The target is a DUF4178 domain-containing protein from Bacteroidota, with the sequence: MIKENILVSHNQIIIRSIPFDLEKQTWTEKDIEDGVIWNKDYIVLDPLVDDSFGCWFFINKTDKVEISPDSIRAAVFPFEVLNYDDFSINTVAESIKLYRDLKVDEISEKEKGKYYPLNKIETINFEPGSYSLLYEVCLGKPEQDISEEEVYYRFTFVRDDNPIFKVLKEDEYGWNFETNLNLETKKLENVNSQ

The starting binder is a nanobody (VHH) of 123 residues: QLQLVESGGGLVQAGGSLRLSCTASGFTYQMGWFRQGPGKEREFVASINRRGTDIYYADSVKGRFTISRDNAKNTLYLQMNSLKSEDTAVYYCAATNIGGFYLLDRPEGYTYWGKGTRVTVSS

Folding the sequences together gives this model.
């Protein structure tokens, strides 16, 4: 399990396994109504919290989709792990690069600092292929010894040869207080791209 | 092609107020105001997301300028109060549908631009 404190700002969380691509981050009116920009290798989500301070991200690979006790919003997305060199979870300000079994000392200074936002390099063992990505917005205590509950995020990858879109949990405020997820169009797009 | 049309520029006395408007021809996600004074680079003034929840100002205008938008009218506003001679510039409306607020305080972060409206602040 990876646990990182990352700055969440400007209403974006991005999960991608291909290079950074501004066209895949371009919102249409339909994407706003859906609450997500989805591509099988490039997902853009609005976070609940949009602050100038850090927020905890938990990144995990498991054998089953199971929501955590702190989950207040949860959804499953089909996701393809295609290219380890570009596999990341990032916000506007920072990035968590996910590399298969690479030693940090084998990564050049150019690779560590060439991107904006700032890169944090983490190692996790992923096979290339199809996954169910469980995305959770959580409210609770991500660290011991804190006095107040806070919002934090969980990203759980489960190997799945036939991943589907599924909304597991919502609240009255929706994603980023304006939009619940509406995945019907994205389901059609995924079927047509197979 | 998205088009942006600014209006409301003019001549105003120092300490005065002016409201700029920018009407978009279609859907916009991020919008902002930039300005270019005589002999200067184009500089960031303010930005606003579509929901109105993510608003940023240049330090030089904080507390004096207010950005807002009306999505039903596809219109962006800039209320400028306590105007100073250094606020004299051509003011540009800008927009992008690229999310992530990438480079929102820089011209490179914006895809569409208006032709500008001139504001002159006399001392």
């Amino acid at each position: 399990m990876i646990k990182e404190n990352i700055l969440v700002s400007h209403n974006q969380i991005i999960i991608r396994s291909i290079p950074f691509d501004l066209e895949k981050q371009t919102w249409t009116e339909k994407d706003i109504e859906d609450g997500v920009i989805w591509n099988k290798d490039y997902i853009v989500l609005d976070p609940l919290v949009d602050d100038s301070f850090g927020c905890w991200f938990f990144i995990n690979k498991t054998d089953k989709v199971e929501i955590s006790p702190d989950s207040i919003r949860a959804a499953v997305f089909p996701f393809e792990v295609l290219n380890y060199d570009d596999f990341s979870i990032n916000t506007v300000a920072e990035s968590i690069k996910l590399y298969r079994d690479l030693k940090v000392d084998e990564i050049s200074e150019k690779e560590k600092g060439k991107y904006y936002p700032l890169n944090k390099i983490e190692t996790i063992n992923f096979e290339p292929g199809s996954y169910s990505l469980l995305y959770e917005v959580c409210l609770g205590k991500p660290e011991q010894d804190i006095s107040e509950e806070e919002v934090y995020y969980r990203f759980t990858f489960v190997r799945d040869d036939n991943p589907i879109f599924k909304v597991l949990k919502e609240d009255e405020y929706g994603w980023n207080f304006e939009t619940n997820l509406n995945l019907e169009t994205k389901k059609l797009e995924n079927v047509n791209s197979q | 092609q998205l088009q942006l049309v600014e209006s409301g520029g003019g001549l105003v006395q120092a300490g005065g107020s002016l409201r700029l408007s920018c009407t978009a021809s279609g859907f916009t996600y991020q919008m902002g105001w930039f300005r270019q004074g005589p002999g200067k680079e184009r500089e960031f003034v303010a930005s606003i997301n579509r929901r109105g929840t993510d608003i940023y100002y240049a330090d030089s205008v904080k507390g004096r300028f207010t950005i807002s938008r009306d999505n039903a009218k596809n219109t962006l506003y800039l209320q400028m109060n306590s105007l100073k001679s250094e606020d004299t510039a051509v003011y540009y409306c800008a927009a992008t549908n690229i999310g992530g607020f990438y480079l929102l305080d820089r011209p490179e972060g914006y895809t569409y631009w208006g032709k500008g409206t001139r504001v002159t602040v006399s001392s």

Residues are numbered sequentially along each chain, not by an antibody scheme. Every structure and binding outcome described here is computed rather than measured.

The site combines helical and loop surfaces. From the binder's first complementarity-determining region (CDR1), Phe27 and Tyr29 lie against target Ile32 and its neighbours. In and around CDR2, Asn49, Arg51, Asp54 and Tyr56 make polar contacts with target His10, Asn11 and Asp46. CDR3 residues 97 to 100 use their backbone to hydrogen-bond to target Trp27, Gln25 and Gln12, while Ile98 rests on target Leu22. Each mutant is made from, and compared with, the working design, meaning the best sequence so far.

The first mutant, I98S, replaces the isoleucine on target Leu22 with a small polar residue. Predicted affinity is far lower, and the binder cannot be placed with confidence. Serine is probably a poor partner for an aliphatic side chain.

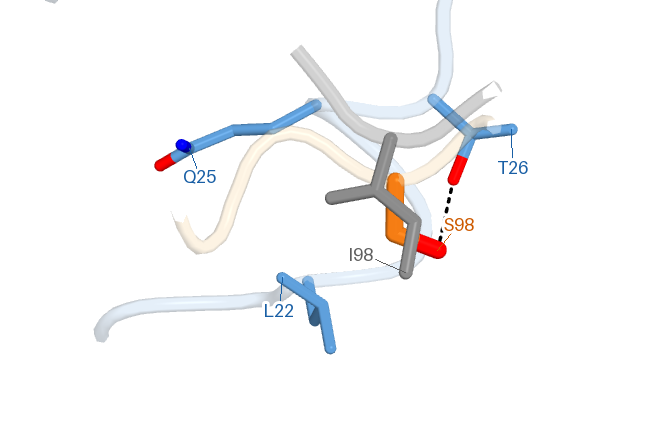
I98S beside target Leu22, Gln25 and Thr26, with the old side chain in gray, the new one in orange and target residues in blue. Only one of the repeated predictions is pictured each time, with dashes for its possible hydrogen bonds; the description keeps to bonds found in a majority of the models.

I98G removes the same side chain from target Leu22 entirely. This mutant ranks far lower and has no reliable pose. The likely cost is lost hydrophobic contact, perhaps compounded by a more flexible loop.

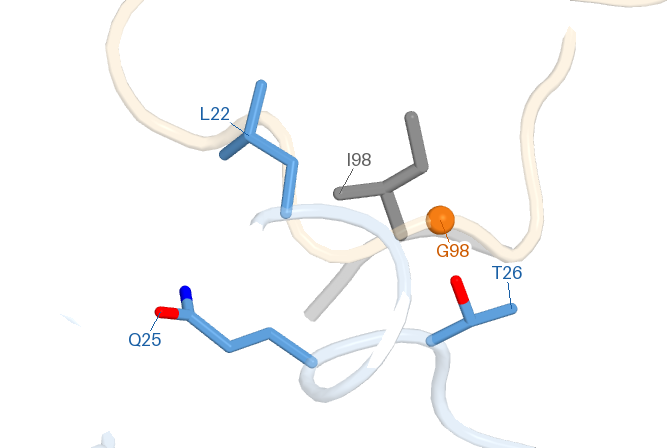
I98G with target Leu22, Gln25 and Thr26.

D54H alters a CDR2 aspartate that both touches and hydrogen-bonds to target His10. The mutation is predicted to be tolerated, with no real gain, so Asp54 stays. Histidine still lies against target His10 and hydrogen-bonds to its backbone and to target Ser52, apparently trading one polar arrangement for a comparable one.

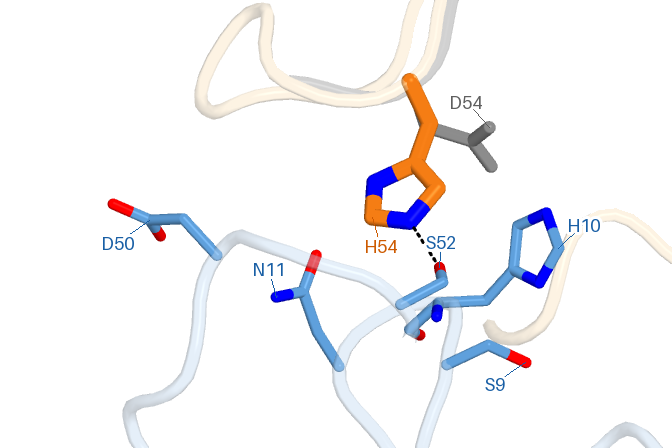
D54H near target His10, Asn11 and Ser52, with the old binder superposed on the new pose.

F27N/R51H/F101S changes the ring covering target Thr28, Glu29 and Ile32, the arginine paired with target Asp46, and a CDR3 residue with no steady partner. Together these are predicted to destabilize the complex severely. No dependable pose emerges, and loss of either the packing or the salt bridge could be responsible.

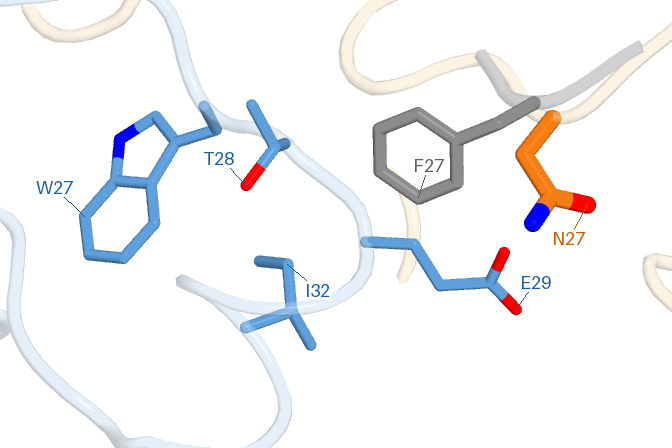
F27N near target Thr28, Glu29 and Ile32, with the mutant superposed on the earlier pose.

N49I/R51G replaces the side chains that hydrogen-bond to target Asn11 and form the salt bridge with target Asp46. The mutant ranks lower. Its placement is uncertain, but neither new residue can supply those polar interactions, which may explain the decline.

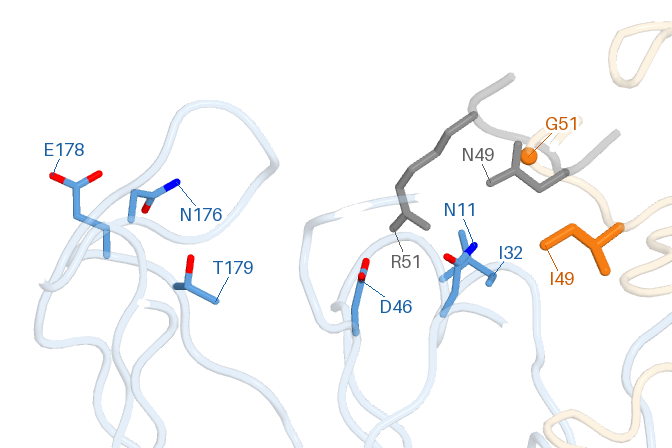
N49I and R51G with target Asn11, Ile32 and Asp46.

In Y29F/N97D/G100R, the original tyrosine contacts target Trp27 and Ile32, the asparagine pairs backbone to backbone with that tryptophan, and the glycine backbone bonds to target Gln12. The combination is expected to hurt greatly and yields no trustworthy pose. Crowding by arginine in place of glycine is plausible, although the three effects cannot be separated.

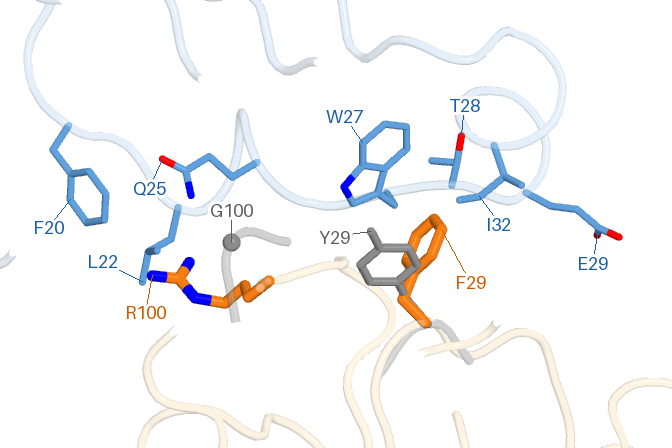
Y29F and G100R near target Leu22, Trp27 and Ile32, with the mutant overlaid on the earlier pose.

I98P/F101G substitutes the isoleucine on target Leu22 and a phenylalanine without a consistent contact. Predicted affinity is much lower, and the binding geometry is unresolved. Proline restricts the backbone while glycine loosens it, so either could disturb the shape of CDR3.

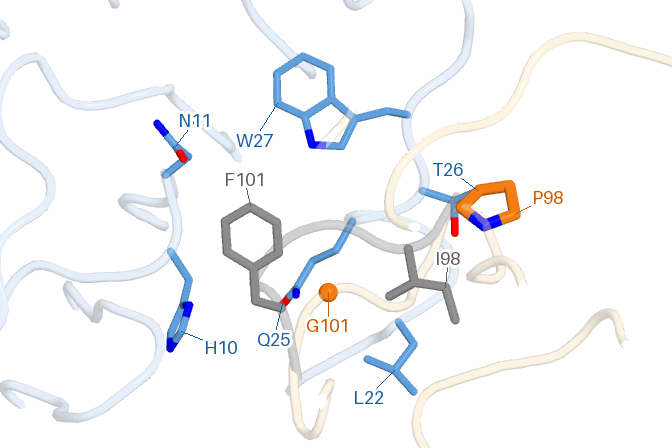
I98P and F101G near target His10, Leu22 and Gln25, with the mutant overlaid on the earlier pose.

R50Y puts an aromatic ring in place of a CDR2 arginine that has no steady contact with the target. It ranks higher and becomes the working design. Tyr50 joins binder Phe27 and Tyr29 against target Ile32, probably burying more of that hydrophobic side chain.

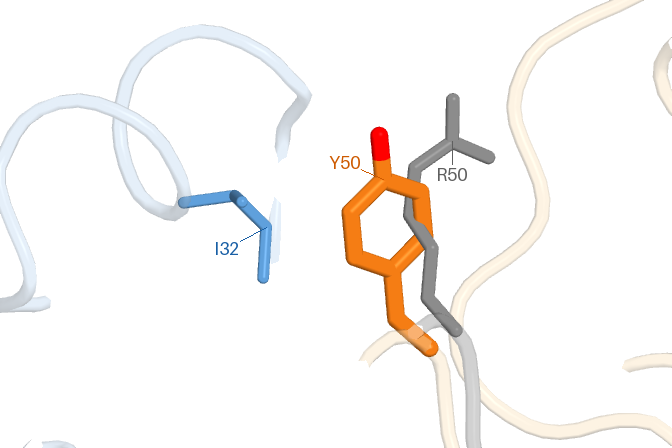
R50Y beside target Ile32.

R51K/N97V shortens the basic residue paired with target Asp46 and changes the residue whose backbone bonds to target Trp27. The pair is predicted to be very damaging, and no pose is well supported. Retaining the charge is not enough here: lysine may lack arginine's reach and geometry, or the branched valine may distort CDR3.

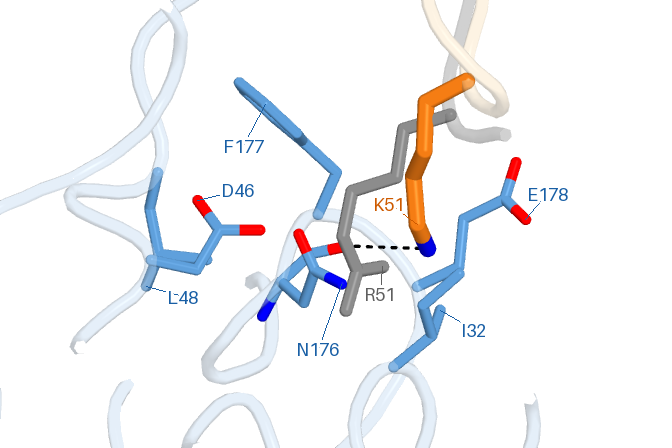
R51K with target Ile32, Asp46 and Leu48.

Y56F/I98L/G99N affects residues that touch target His10, Leu22 and Gln25, respectively, the last through backbone hydrogen bonds. This mutant ranks far below the working design and cannot be positioned reliably. Adding a side chain at 99 is the least conservative change, but the altered branching at 98 or the missing hydroxyl at 56 may also matter.

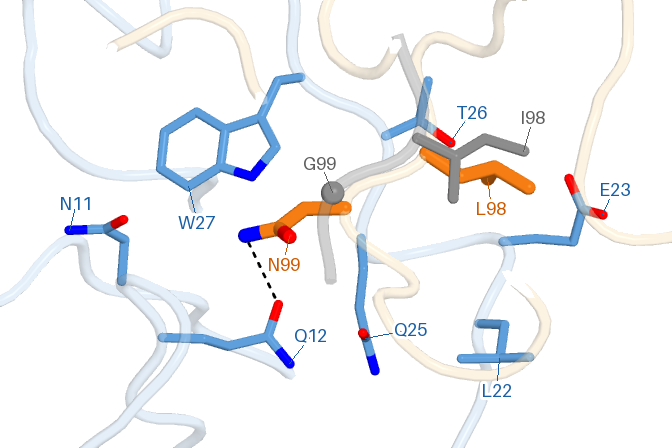
I98L and G99N with target Gln12, Leu22 and Gln25.

R51G/G99D/F101M removes the partner of target Asp46, puts an acid at the glycine bonded to target Gln25, and replaces a phenylalanine lacking a stable contact. Predicted affinity is far lower. With the pose uncertain, the lost salt bridge and a charge close to the backbone pairing are only candidate explanations.

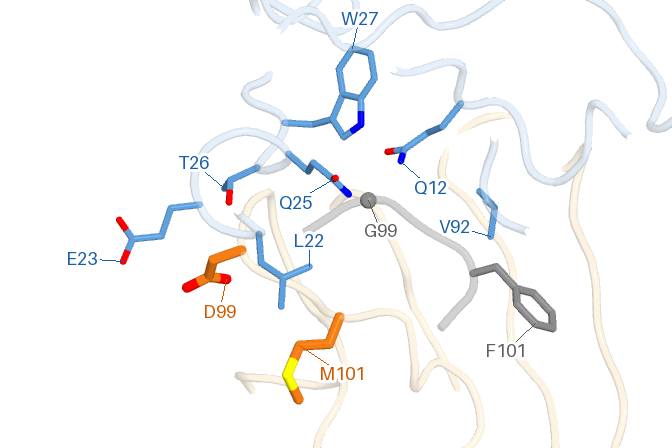
G99D and F101M near target Gln12, Gln25 and Val92, with the mutant superposed on the earlier pose.

T53N/Y102M changes a threonine that hydrogen-bonds to target Asn11 and touches target Asp50, together with a tyrosine that only grazes target Val92. The mutations are predicted to stabilize the complex, and both are carried forward. Asn53 hydrogen-bonds to target Asp50, Met102 settles against target Val92, and the binder's Gly99 backbone gains a bond to target Gln12. Either mutation could account for the gain.

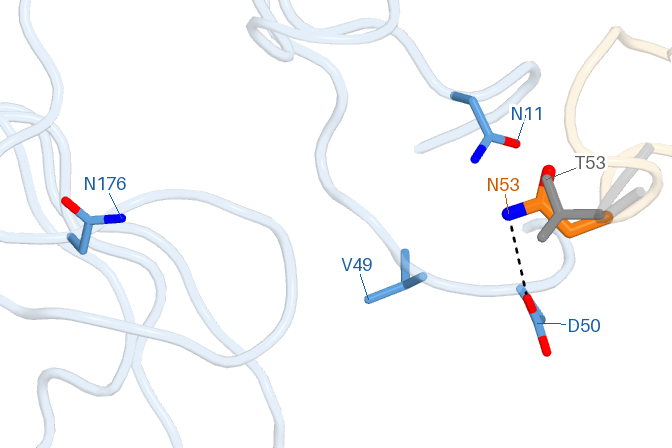
T53N with target Asn11, Val49 and Asp50.

F27N, now on its own, replaces the ring spanning target Thr28, Glu29 and Ile32. It ranks far lower. Of those contacts asparagine keeps only Glu29, and binder Gly99 loses its bond to target Gln12. This suggests that the helical surface needs a broad nonpolar side chain across it.

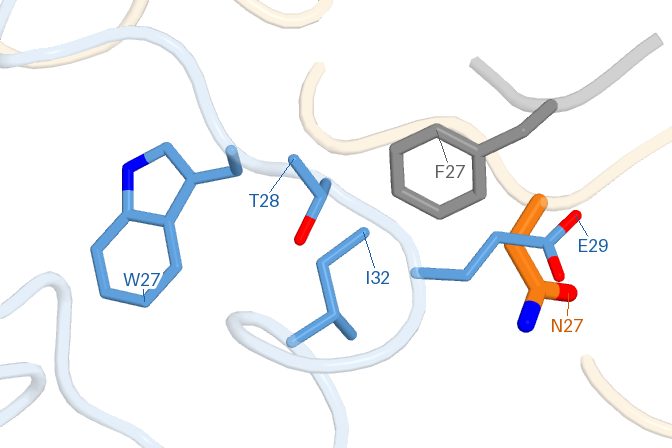
F27N with target Trp27, Thr28, Glu29 and Ile32.

F101G/M102Y/D105E alters three CDR3 residues: Phe101, which in this working design lies on target Leu22, Met102 on target Val92, and Asp105, which has no steady partner. The set is predicted to be advantageous and enters the working design. Tyr102 now contacts target Phe20, Leu22, Gln25 and Val92 and hydrogen-bonds to that glutamine, while Gly101 merely brushes target His10 and Glu105 remains unengaged. The gain comes despite the loss of three hydrogen bonds, from Asn53 to target Asp50 and from Gly99 to target Gln12 and Gln25, although the backbone pairing with Gln25 survives. Since Tyr102 hardly reached the target when Phe101 preceded it, glycine may provide the room or flexibility its ring needs.

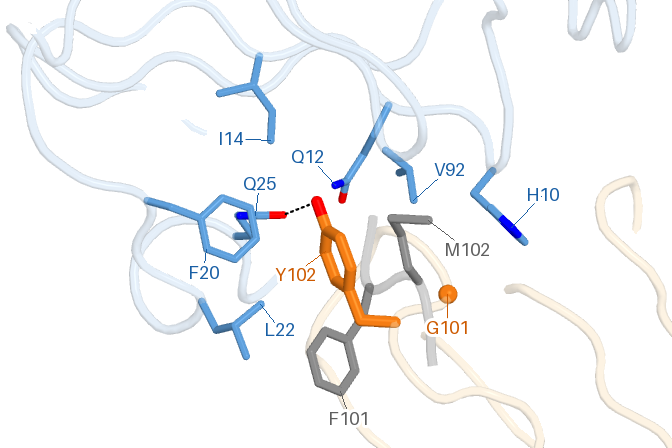
F101G and M102Y with target Phe20, Leu22, Gln25 and Val92.

Y50V/G100S shrinks the residue on target Ile32 and adds a side chain to the glycine bonded to target Gln12. It is expected to hurt and is not kept. Val50 still reaches Ile32, but Ser100 loses the Gln12 bond, and Tyr102 gives up target Phe20, Leu22 and its bond to Gln25. New hydrogen bonds from binder Arg51 and Gly99 do not compensate. Even a small side chain at 100 may unseat the nearby tyrosine, though valine could share the blame.

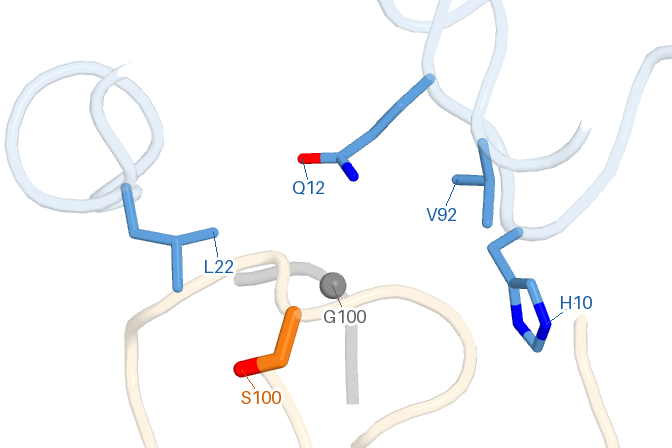
G100S with target His10, Gln12, Leu22 and Val92.

I98P/G100F changes the CDR3 residues that touch target Leu22 and bond to target Gln12. It is predicted to destabilize the complex greatly, leaving no credible pose. A constrained backbone and a bulky ring probably fit poorly in a loop held so close to the target.

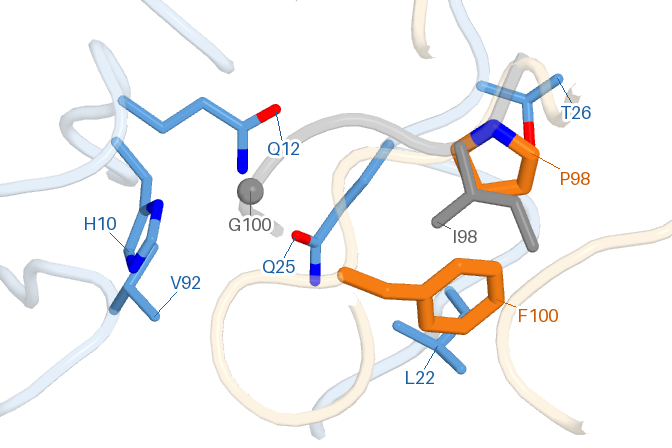
I98P and G100F near target Gln12, Leu22 and Gln25, with the mutant overlaid on the earlier pose.

G99M adds a long side chain where the binder's backbone pairs with target Gln25. Predicted affinity is much lower. Methionine keeps the pairing and contacts target His10, Gln12 and Trp27, but the binder shifts. Despite further new contacts, it loses the bonds from Asp54 to target His10 and from Gly100 to target Gln12, as well as the packing of Tyr102 against target Phe20. Making room for methionine appears to cost more than its contacts return.

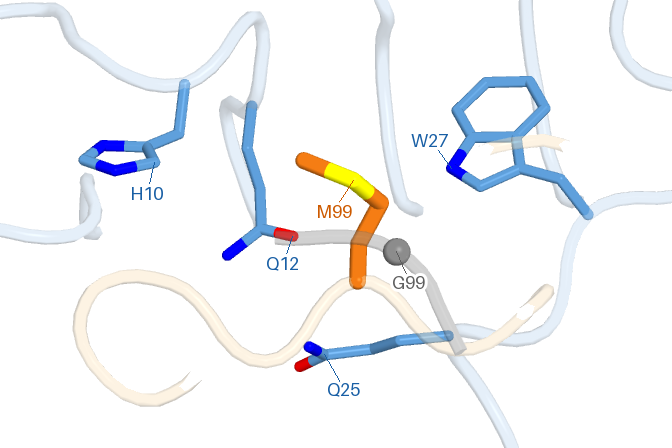
G99M with target His10, Gln12, Gln25 and Trp27.

F27K/D54Q/G100L replaces the ring on target Trp27, Thr28, Glu29 and Ile32, along with the residues bonded to target His10 and Gln12. The mutant ranks far lower. In a shifted pose, Lys27 forms a salt bridge with target Glu33, Gln54 bonds to target Asn11, and Leu100 meets target Leu22, while Tyr102 loses most of its contacts. The new interactions seem unable to replace the aromatic packing at 27 and 102.

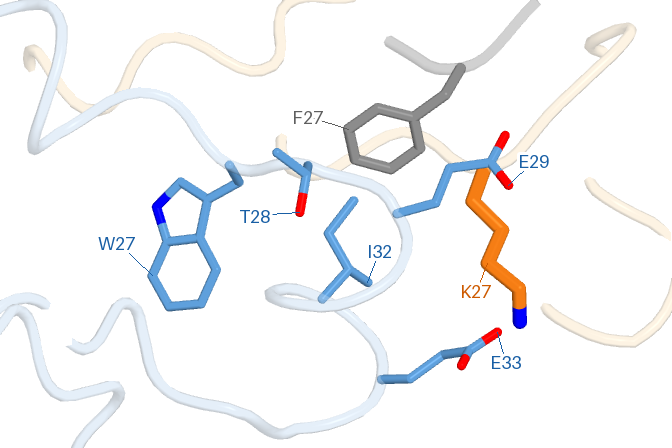
F27K with target Trp27, Glu29, Ile32 and Glu33.

The best design overall carries R50Y/T53N/F101G/D105E, with position 102 back at tyrosine. It ranks far higher than the start, and its interface is predicted with confidence. Its sequence is: QLQLVESGGGLVQAGGSLRLSCTASGFTYQMGWFRQGPGKEREFVASINYRGNDIYYADSVKGRFTISRDNAKNTLYLQMNSLKSEDTAVYYCAATNIGGGYLLERPEGYTYWGKGTRVTVSS

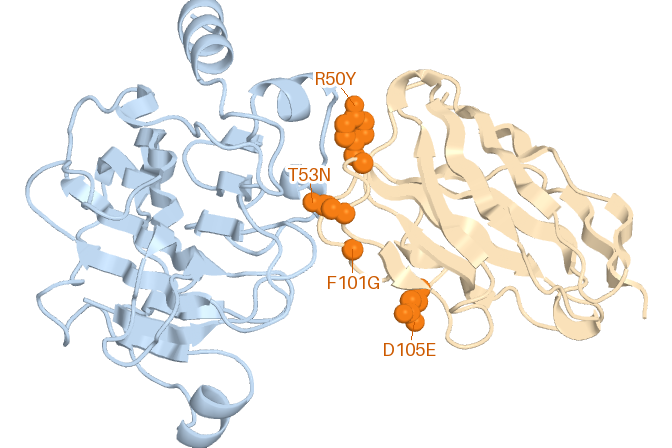
The final complex, with the target in pale blue, the binder in pale orange and side chains that differ from the start as orange spheres.

The predictions favor a binder that covers two hydrophobic patches. Around target Trp27 and Ile32, they favor aromatic residues at binder positions 27, 29 and 50, with single mutations supporting Phe27 and Tyr50. Around target Phe20, Leu22 and Val92, they favor Ile98 and a Tyr102 preceded by glycine. Between the patches, Asn97, Gly99 and Gly100 hold the CDR3 backbone against target Trp27, Gln25 and Gln12. The preferred polar contacts join Arg51 to target Asp46 and Asn49 to target Asn11, although neither residue is varied alone, while position 54 accepts aspartate or histidine against target His10. The models argue against small residues or proline at 98, polar replacements at 27, and added side chains at 99 or, less certainly, 100. Extra contacts are not expected to help when they displace the existing aromatic packing and backbone hydrogen bonds.